User: How does a binder cover exposed hydrophobic side chains on a β-sheet when acidic residues lie right beside them? That is the problem posed by this site on the NIF system FeS cluster assembly NifU C-terminal domain-containing protein.

The target sequence is: MYEQVKDVIERLRPALQSDGGDVELVSVEDGIVTLHLTGACSGCPMSTMTLKMGIERAIKQSIPEILDVVAV

The starting minibinder, 94 residues long, is: SSYSEEARREFARIMLEGGPKDLKEFGAKHGITVSDEIAEKMFEVVKLDPKLIYTLEAFVFTMLGKGTPAAEAMALMDLDRILEILRAKKAAAQ

In silico complex, binder last:
């Protein structure tokens, strides 16, 4: 499951990088994905929440077994 | 976004062998305020799933390290959601 999530994250990175941000996959445990958001993506909690929800949607569409995405 | 290997080992030892007081002291040593509520929830998470220790590490030095009320509120929301998932998995396993 980690590799499947990693593949999804890598597909999302170009869009984040174009906005001045990036994302790193920290872990995948018990259906919970932990991401580290960097750059412009990490500056505001409300912007982080909106971005987390979008990433979560993309991951769940590809990997329905994922239950939650935590973006720190 | 990263601490020294020594800090990560100390964090892991505290979460697996220590308690909320130890975590708050560890946070203070690194300039990070960890509230009682957050500390208690983090220990409940690691008790239910020790493999989430990397997630808890990230909460401490990235989210809580920002030191803002908004970041603390987000951490609490995330911890509550994680606990909801873990408690549901445990109930389903019985």
């Amino acid at each position: 499951m980690y590799e499947q999530v990693k593949d999804v994250i890598e597909r999302l990175r170009p869009a984040l990088q174009s906005d001045g941000g990036d994302v790193e996959l920290v872990s995948v445990e018990d259906g919970i994905v932990t991401l580290h958001l960097t750059g412009a993506c990490s500056g505001c909690p409300m912007s982080t929440m909106t971005l987390k929800m979008g990433i979560e949607r993309a991951i769940k569409q590809s990997i329905p077994e994922i239950l939650d995405v935590v973006a720190v | 976004s990263s601490y020294s290997e020594e800090a990560r080992r100390e964090f892991a030892r505290i979460m697996l062998e220590g308690g909320p007081k130890d975590l708050k002291e560890f946070g203070a040593k690194h300039g990070i305020t960890v509230s009682d509520e957050i500390a208690e929830k983090m220990f409940e998470v690691v008790k239910l799933d020790p493999k989430l220790i990397y997630t808890l590490e990230a909460f401490v030095f990235t989210m809580l390290g920002k030191g803002t009320p908004a970041a603390e509120a987000m951490a609490l929301m995330d911890l509550d959601r994680i606990l909801e998932i873990l408690r549901a998995k445990k109930a389903a396993a019985q």

Expert: It has to bury nonpolar surface while leaving the carboxylates water or polar partners. Here, binder helices 4 and 5 cover the target's Ile32, Val70 and Val72, and the loop before helix 4 meets its Glu29 and Asp30. All the structures and outcomes I describe are computed, not measured.

User: Compare each mutant with the reference, meaning the best design so far. Would you keep R81L or drop it?

Expert: Drop it; predicted binding suffers. Arg81, in binder helix 5, rests against the target's Asp68, though it also lies near the target's positive Lys60. The leucine mutant has no reliably modelled binding position, so I can only infer that a long, positive side chain suits this acidic neighbour better.

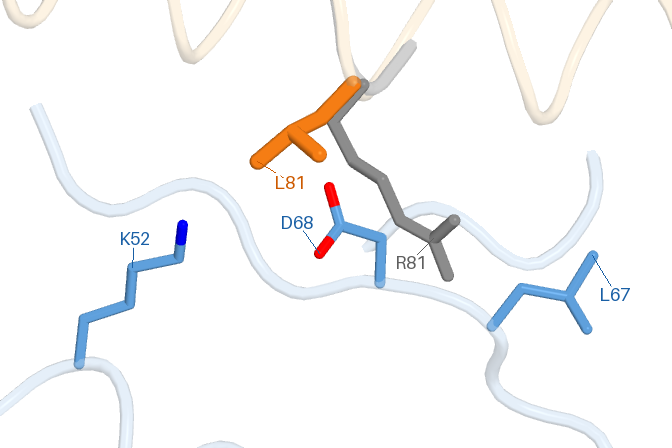
R81L is overlaid on the reference pose, with the old side chain gray, the new one orange, and target Lys52, Leu67 and Asp68 blue. Only one of the repeated predictions is pictured each time, with dashes for its possible hydrogen bonds; some don't hold up in repeat predictions, and the text doesn't count them.

User: Could Y54P weaken the interaction?

Expert: Unlikely; it is predicted to strengthen it, and this mutant becomes the reference. Tyrosine and proline alike only graze the target's Val26. Elsewhere, binder Leu86 meets target Asp30, and binder Asp49 approaches the similarly charged target Glu29. These contacts don't readily explain the gain, though proline may stiffen the beginning of helix 4.

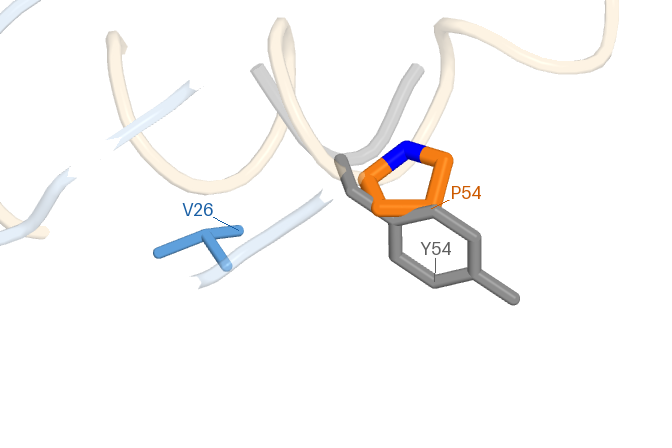
Y54P is shown beside target Val26.

User: Explain how L86Y changes binding.

Expert: It erodes predicted binding severely. Leu86 in helix 5 lies against the target's Asp30, and with tyrosine there the complex cannot be placed with confidence. The larger, rigid ring may not fit beside that target loop.

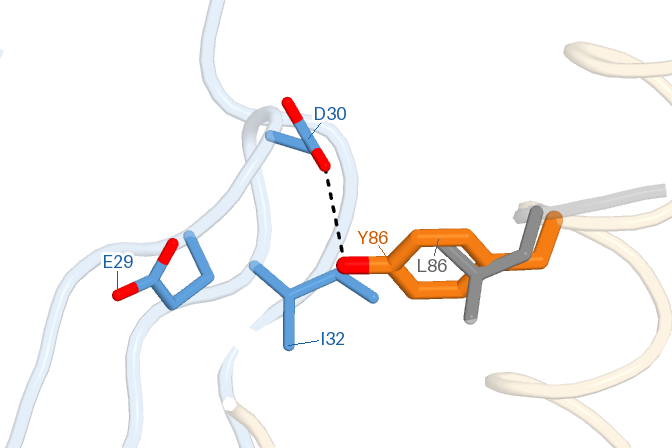
L86Y is shown with target Glu29, Asp30 and Ile32.

User: Is I85K harmful or helpful?

Expert: Very harmful, according to the prediction. Ile85 in helix 5 nestles among the target's Ile32, Leu67 and Asp68. No dependable pose emerges for lysine, but burying a charge against the nonpolar residues probably costs more than the aspartate could repay.

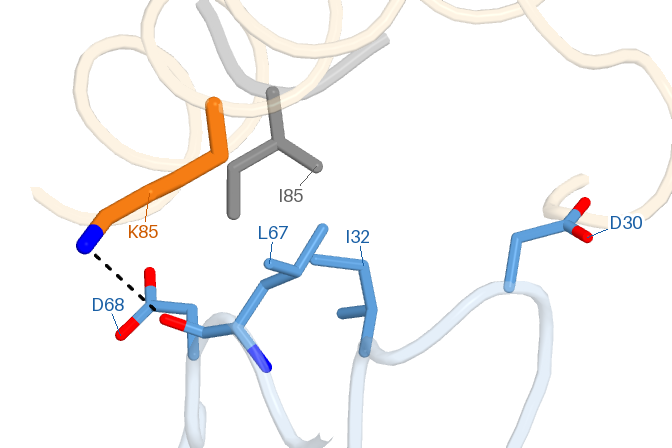
I85K is shown with target Asp30, Ile32, Leu67 and Asp68.

User: If the reference acquires T62Y, which direction would binding move?

Expert: Sharply upward, the predictions say, so the edit is carried forward. Thr62 in helix 4 touches the target's His36, whereas tyrosine spans both His36 and Val72. That broader coverage of the sheet plausibly explains the gain, even though binder Ile82 loses contact with target Val70.

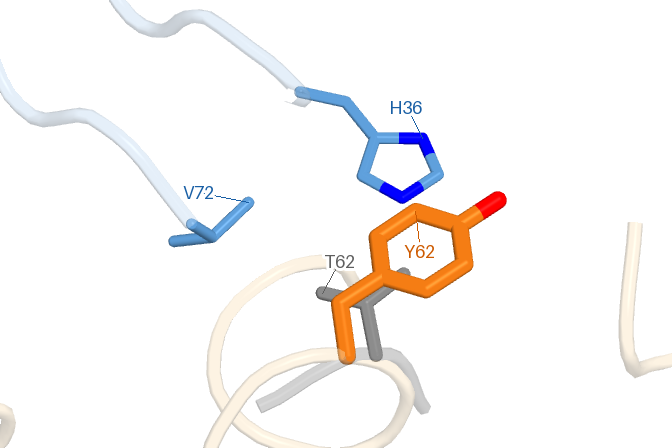
T62Y is shown with target His36 and Val72.

User: Would you keep D49S or drop it?

Expert: Keep it; predicted binding improves, making this the reference. Asp49 in the binder's loop holds a negative charge near the target's Asp30, and serine hydrogen-bonds to that same residue. Exchanging repulsion for a polar partner seems to outweigh the loss of binder Thr55's hydrogen bond to target Ser27.

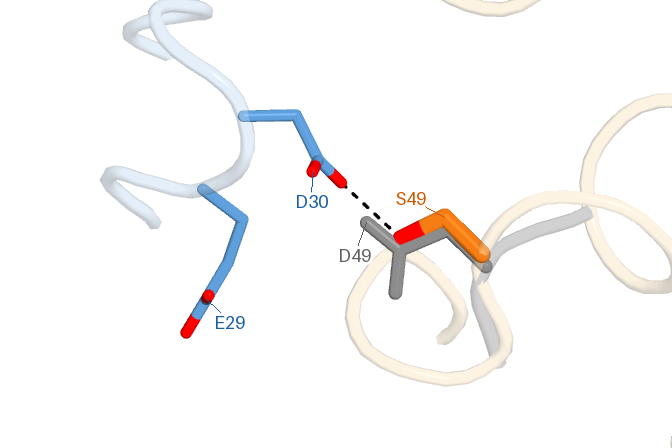
D49S is shown with target Glu29 and Asp30.

User: Could E57Q/F59L weaken the interaction?

Expert: Unlikely; the pair is expected to strengthen it, and both helix 4 edits join the reference. Position 57 has no lasting target contact either way, while Leu59 covers the target's Val70 and Val72 as phenylalanine does. Binder Thr55 regains its bond to target Ser27 and reaches Val70, and binder Leu52 gains contact with target Ile32. Leucine may let the helix settle better, but neither edit can be credited alone.

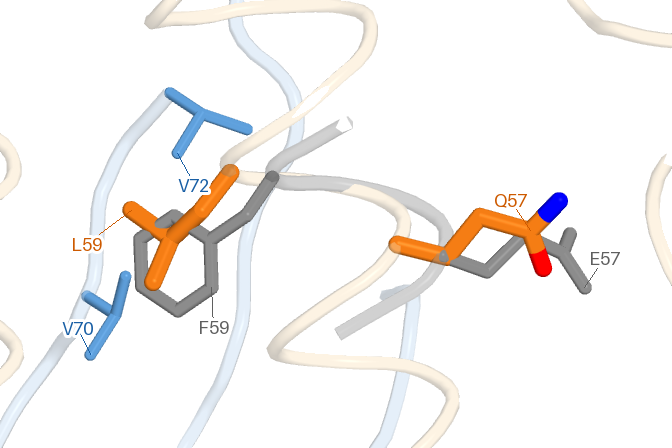
E57Q/F59L is shown with target Val70 and Val72.

User: Briefly, how does A58V change binding?

Expert: It erodes computed binding. Ala58 in helix 4 only skims the target's Thr34 and Val72, while valine presses against both and against Val26. Meanwhile binder Leu59 loses target Val72, suggesting that the added bulk props its neighbour away from the sheet.

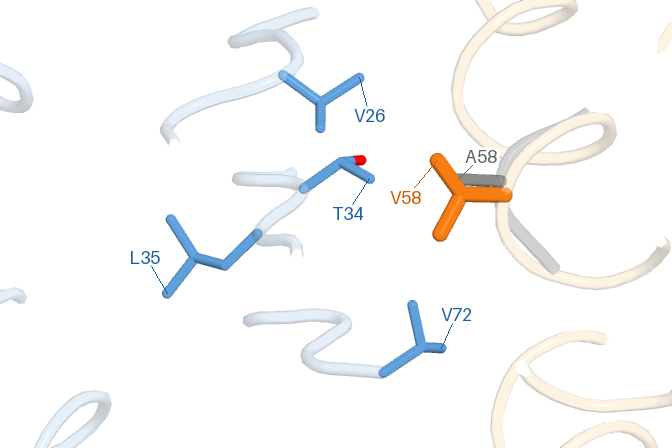
A58V is shown with target Val26, Thr34, Leu35 and Val72.

User: Is L52M/A70R harmful or helpful?

Expert: Neither, apparently; predicted binding is similar and the reference stays. In the binder's loop, Met52 keeps leucine's contacts with target Glu29 and Ile32, as suits a flexible nonpolar substitute. In helix 5, Arg70 touches target Pro45 just as alanine does. Binder Thr55 loses target Val70, with no evident net cost.

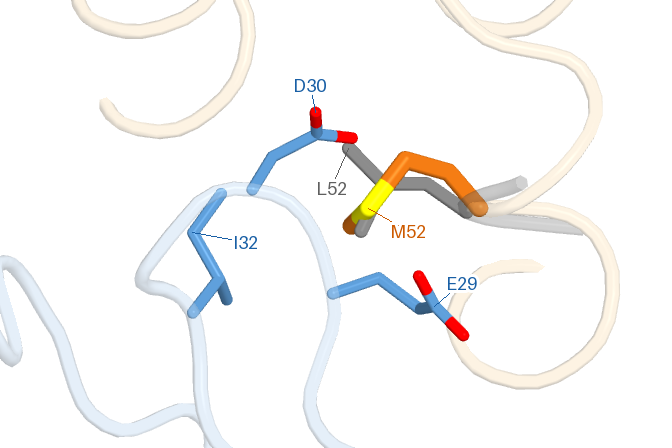
L52M is shown with target Glu29, Asp30 and Ile32.

User: Suppose the reference acquires S1T/L52H. Which way would binding move?

Expert: Downward, in the prediction. At the binder's N-terminus, Ser1 has no stable contact and threonine merely brushes target Glu24. His52 retains leucine's contacts with target Glu29 and Ile32, and also touches and hydrogen-bonds to Asp30. A polar ring may be a poorer cover for Ile32, though the contacts show no obvious penalty and the edits aren't separated.

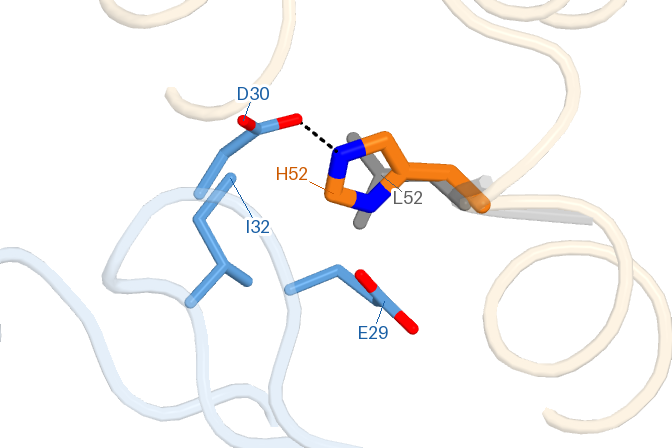
L52H is shown with target Glu29, Asp30 and Ile32.

User: Would you keep T68I/I82V or drop it?

Expert: Drop it; modelled binding suffers badly. Ile68, in a binder loop, leans on target Pro45, which threonine hardly reaches. Shortening Ile82 in helix 5 keeps target Ile32 but gives up Val70. Along helix 4, Thr55, Leu59 and Tyr62 lose target Ser27, Val72 and His36, respectively. Binder Lys66 gains a hydrogen bond to the target's Gly43 backbone, and binder Asp78 a salt bridge to its Lys52. Together the edits may tip the binder away from the sheet.

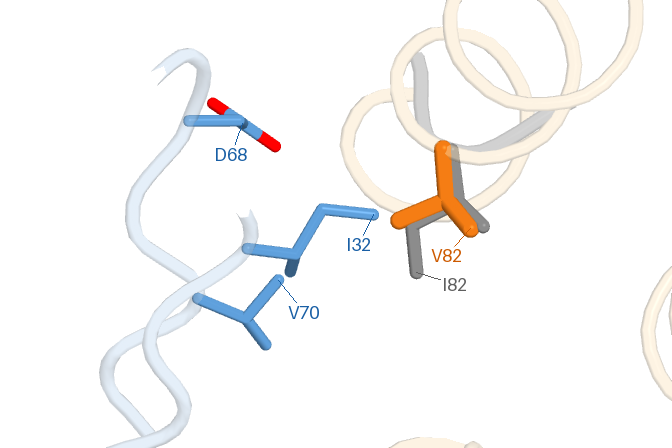
I82V is shown with target Ile32, Asp68 and Val70.

User: Could A73E weaken the interaction?

Expert: Unlikely; it is expected to stay similar, so the reference is unchanged. Neither alanine nor glutamate at this helix 5 position keeps in touch with the target, and the new charge presumably remains in water.

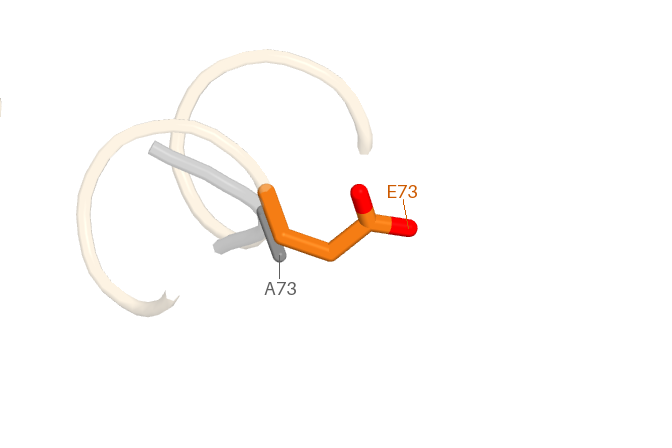
A73E is shown with no target residue near enough to draw.

User: What does Y62T do to binding?

Expert: It erodes predicted binding. Tyr62 bridges the target's His36 and Val72, but threonine here touches only Val72. Binder Ala58 picks up that valine while binder Leu59 loses it. This reversal supports the idea that the ring's reach matters.

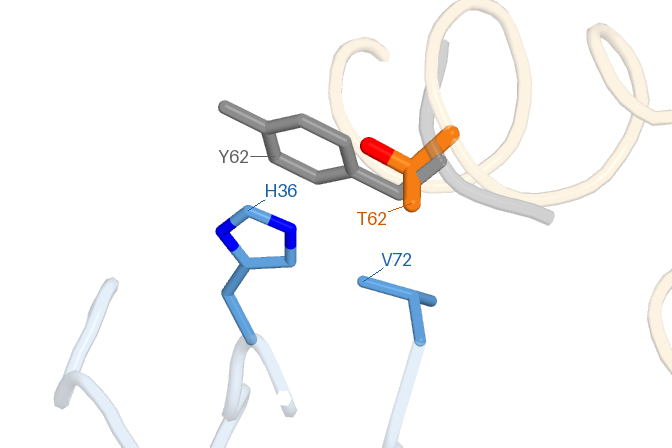
Y62T is shown with target His36 and Val72.

User: Is T55H harmful or helpful?

Expert: Harmful, by a large computed margin. Thr55 in helix 4 hydrogen-bonds to the target's Ser27 and Thr34 and sits against Thr34 and Val70. Histidine keeps all but the Ser27 bond, yet binder Leu52 and Leu59 lose target Ile32 and Val70, respectively. The ring probably crowds a snug spot. Binder Lys89 forms a salt bridge with target Asp30, and binder Asp78 escapes the like charge of target Asp68, but these changes don't appear to compensate.

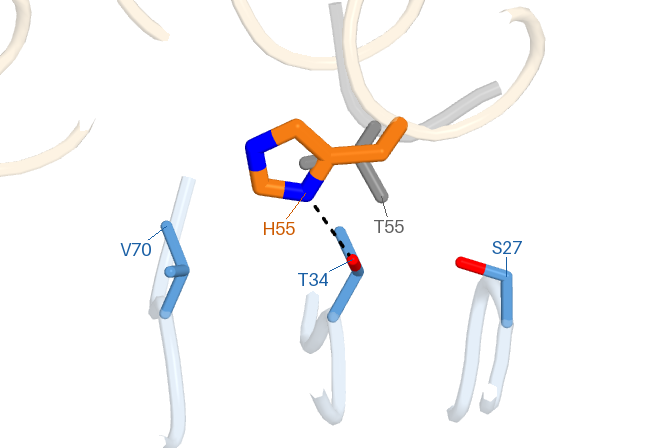
T55H is shown with target Ser27, Thr34 and Val70.

User: With M63L added to the reference, where would binding move?

Expert: Probably nowhere; the prediction is about flat and the reference stands. Methionine and leucine both reach the target's Val72 from helix 4, so either seems adequate, although binder Leu59 loses its own contact with that valine.

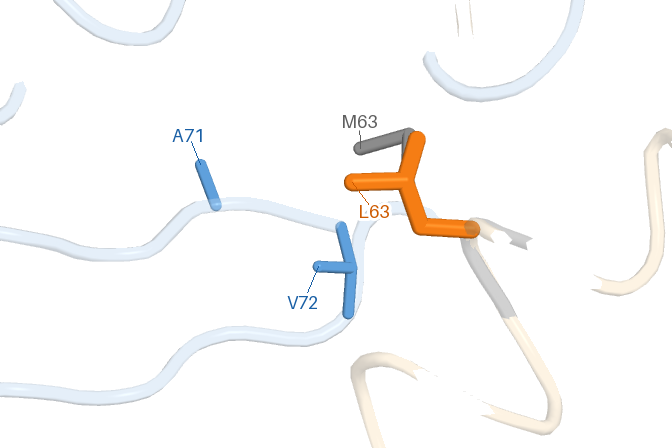
M63L is shown with target Ala71 and Val72.

User: Would you keep Q57E/M63Q or drop it?

Expert: Either way; predicted binding hardly shifts, so the reference remains. Binder position 57 still makes no persistent contact, and Gln63 meets target Val72 as methionine does, hinting that this spot tolerates polarity. Binder Leu59 and Ala70 slip off target Val72 and Pro45, respectively, without a clear net penalty.

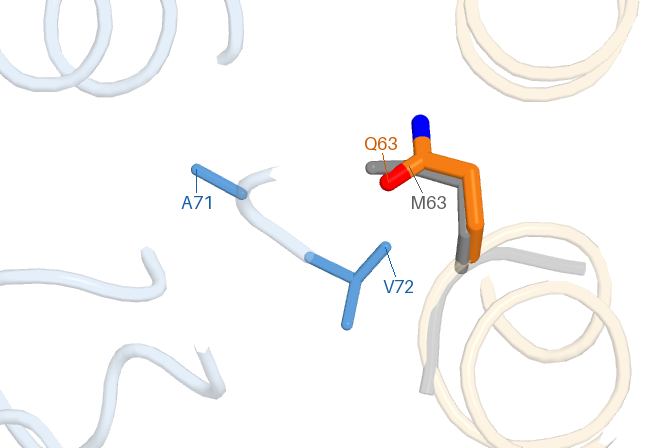
M63Q is shown with target Ala71 and Val72.

User: Could L52Y/L59V weaken the interaction?

Expert: Yes, it is predicted to weaken it greatly. Tyr52 keeps leucine's contacts with target Glu29 and Ile32, adds Asp30, and hydrogen-bonds to Asp30 and the Glu29 backbone. Val59, however, scarcely reaches target Val70 and Val72, which leucine covers. Binder Ser49 and Leu86 lose target Asp30 as binder Lys89 gains a salt bridge to it, and binder Thr55 loses target Val70. Crowding at the loop, thin packing on the sheet, or both could be responsible.

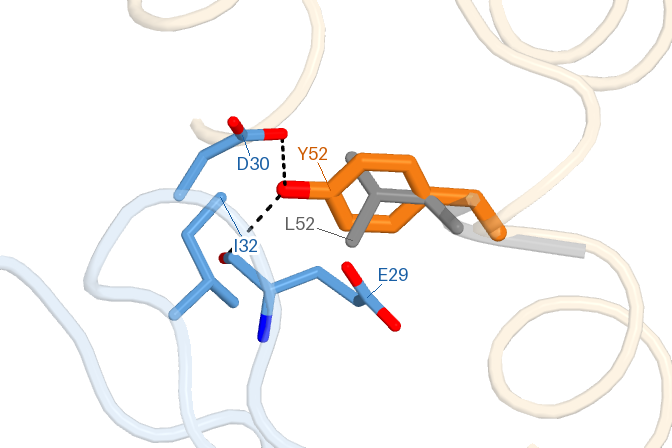
L52Y is shown with target Glu29, Asp30 and Ile32.

User: Which design ranks best overall?

Expert: The one carrying D49S/Y54P/E57Q/F59L/T62Y, which has a confidently modelled interface and is predicted to bind far better than the start.

Its sequence is: SSYSEEARREFARIMLEGGPKDLKEFGAKHGITVSDEIAEKMFEVVKLSPKLIPTLQALVFYMLGKGTPAAEAMALMDLDRILEILRAKKAAAQ

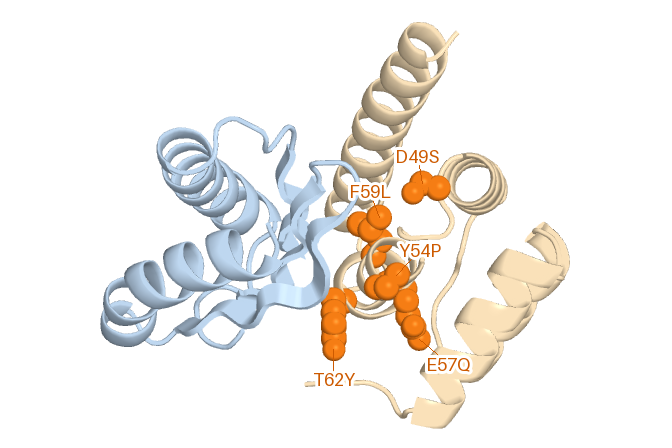
The whole final complex is shown with the target pale blue, the binder pale orange, and side chains that differ from the start as orange spheres.

User: What does this target want from a binder?

Expert: The predictions favor close, largely nonpolar coverage of its sheet. On binder helix 4, that means an aromatic Tyr62 across target His36 and Val72, a medium-sized Leu59 over Val70 and Val72, and a compact Thr55 bonding to Ser27 and Thr34. They also favor a small Ala58, and proline over tyrosine at 54. On helix 5, aliphatic Ile82 and Ile85 cover target Ile32, with Leu86 alongside.

At the acidic rim, they favor a neutral hydrogen-bond donor at binder position 49, arginine at 81, and leucine or methionine at 52. Binder positions 57, 63, 70 and 73 look tolerant of the substitutions tried.

They disfavor an acid beside target Asp30, a charge at binder position 85, and added bulk at 55, 58 or 86. Polar rings at 52 and valine at 59 or 82 are also suspect, though seen only in paired edits. Extra hydrogen bonds or salt bridges do not rescue predicted binding in the mutants that gain them while losing their fit on the sheet.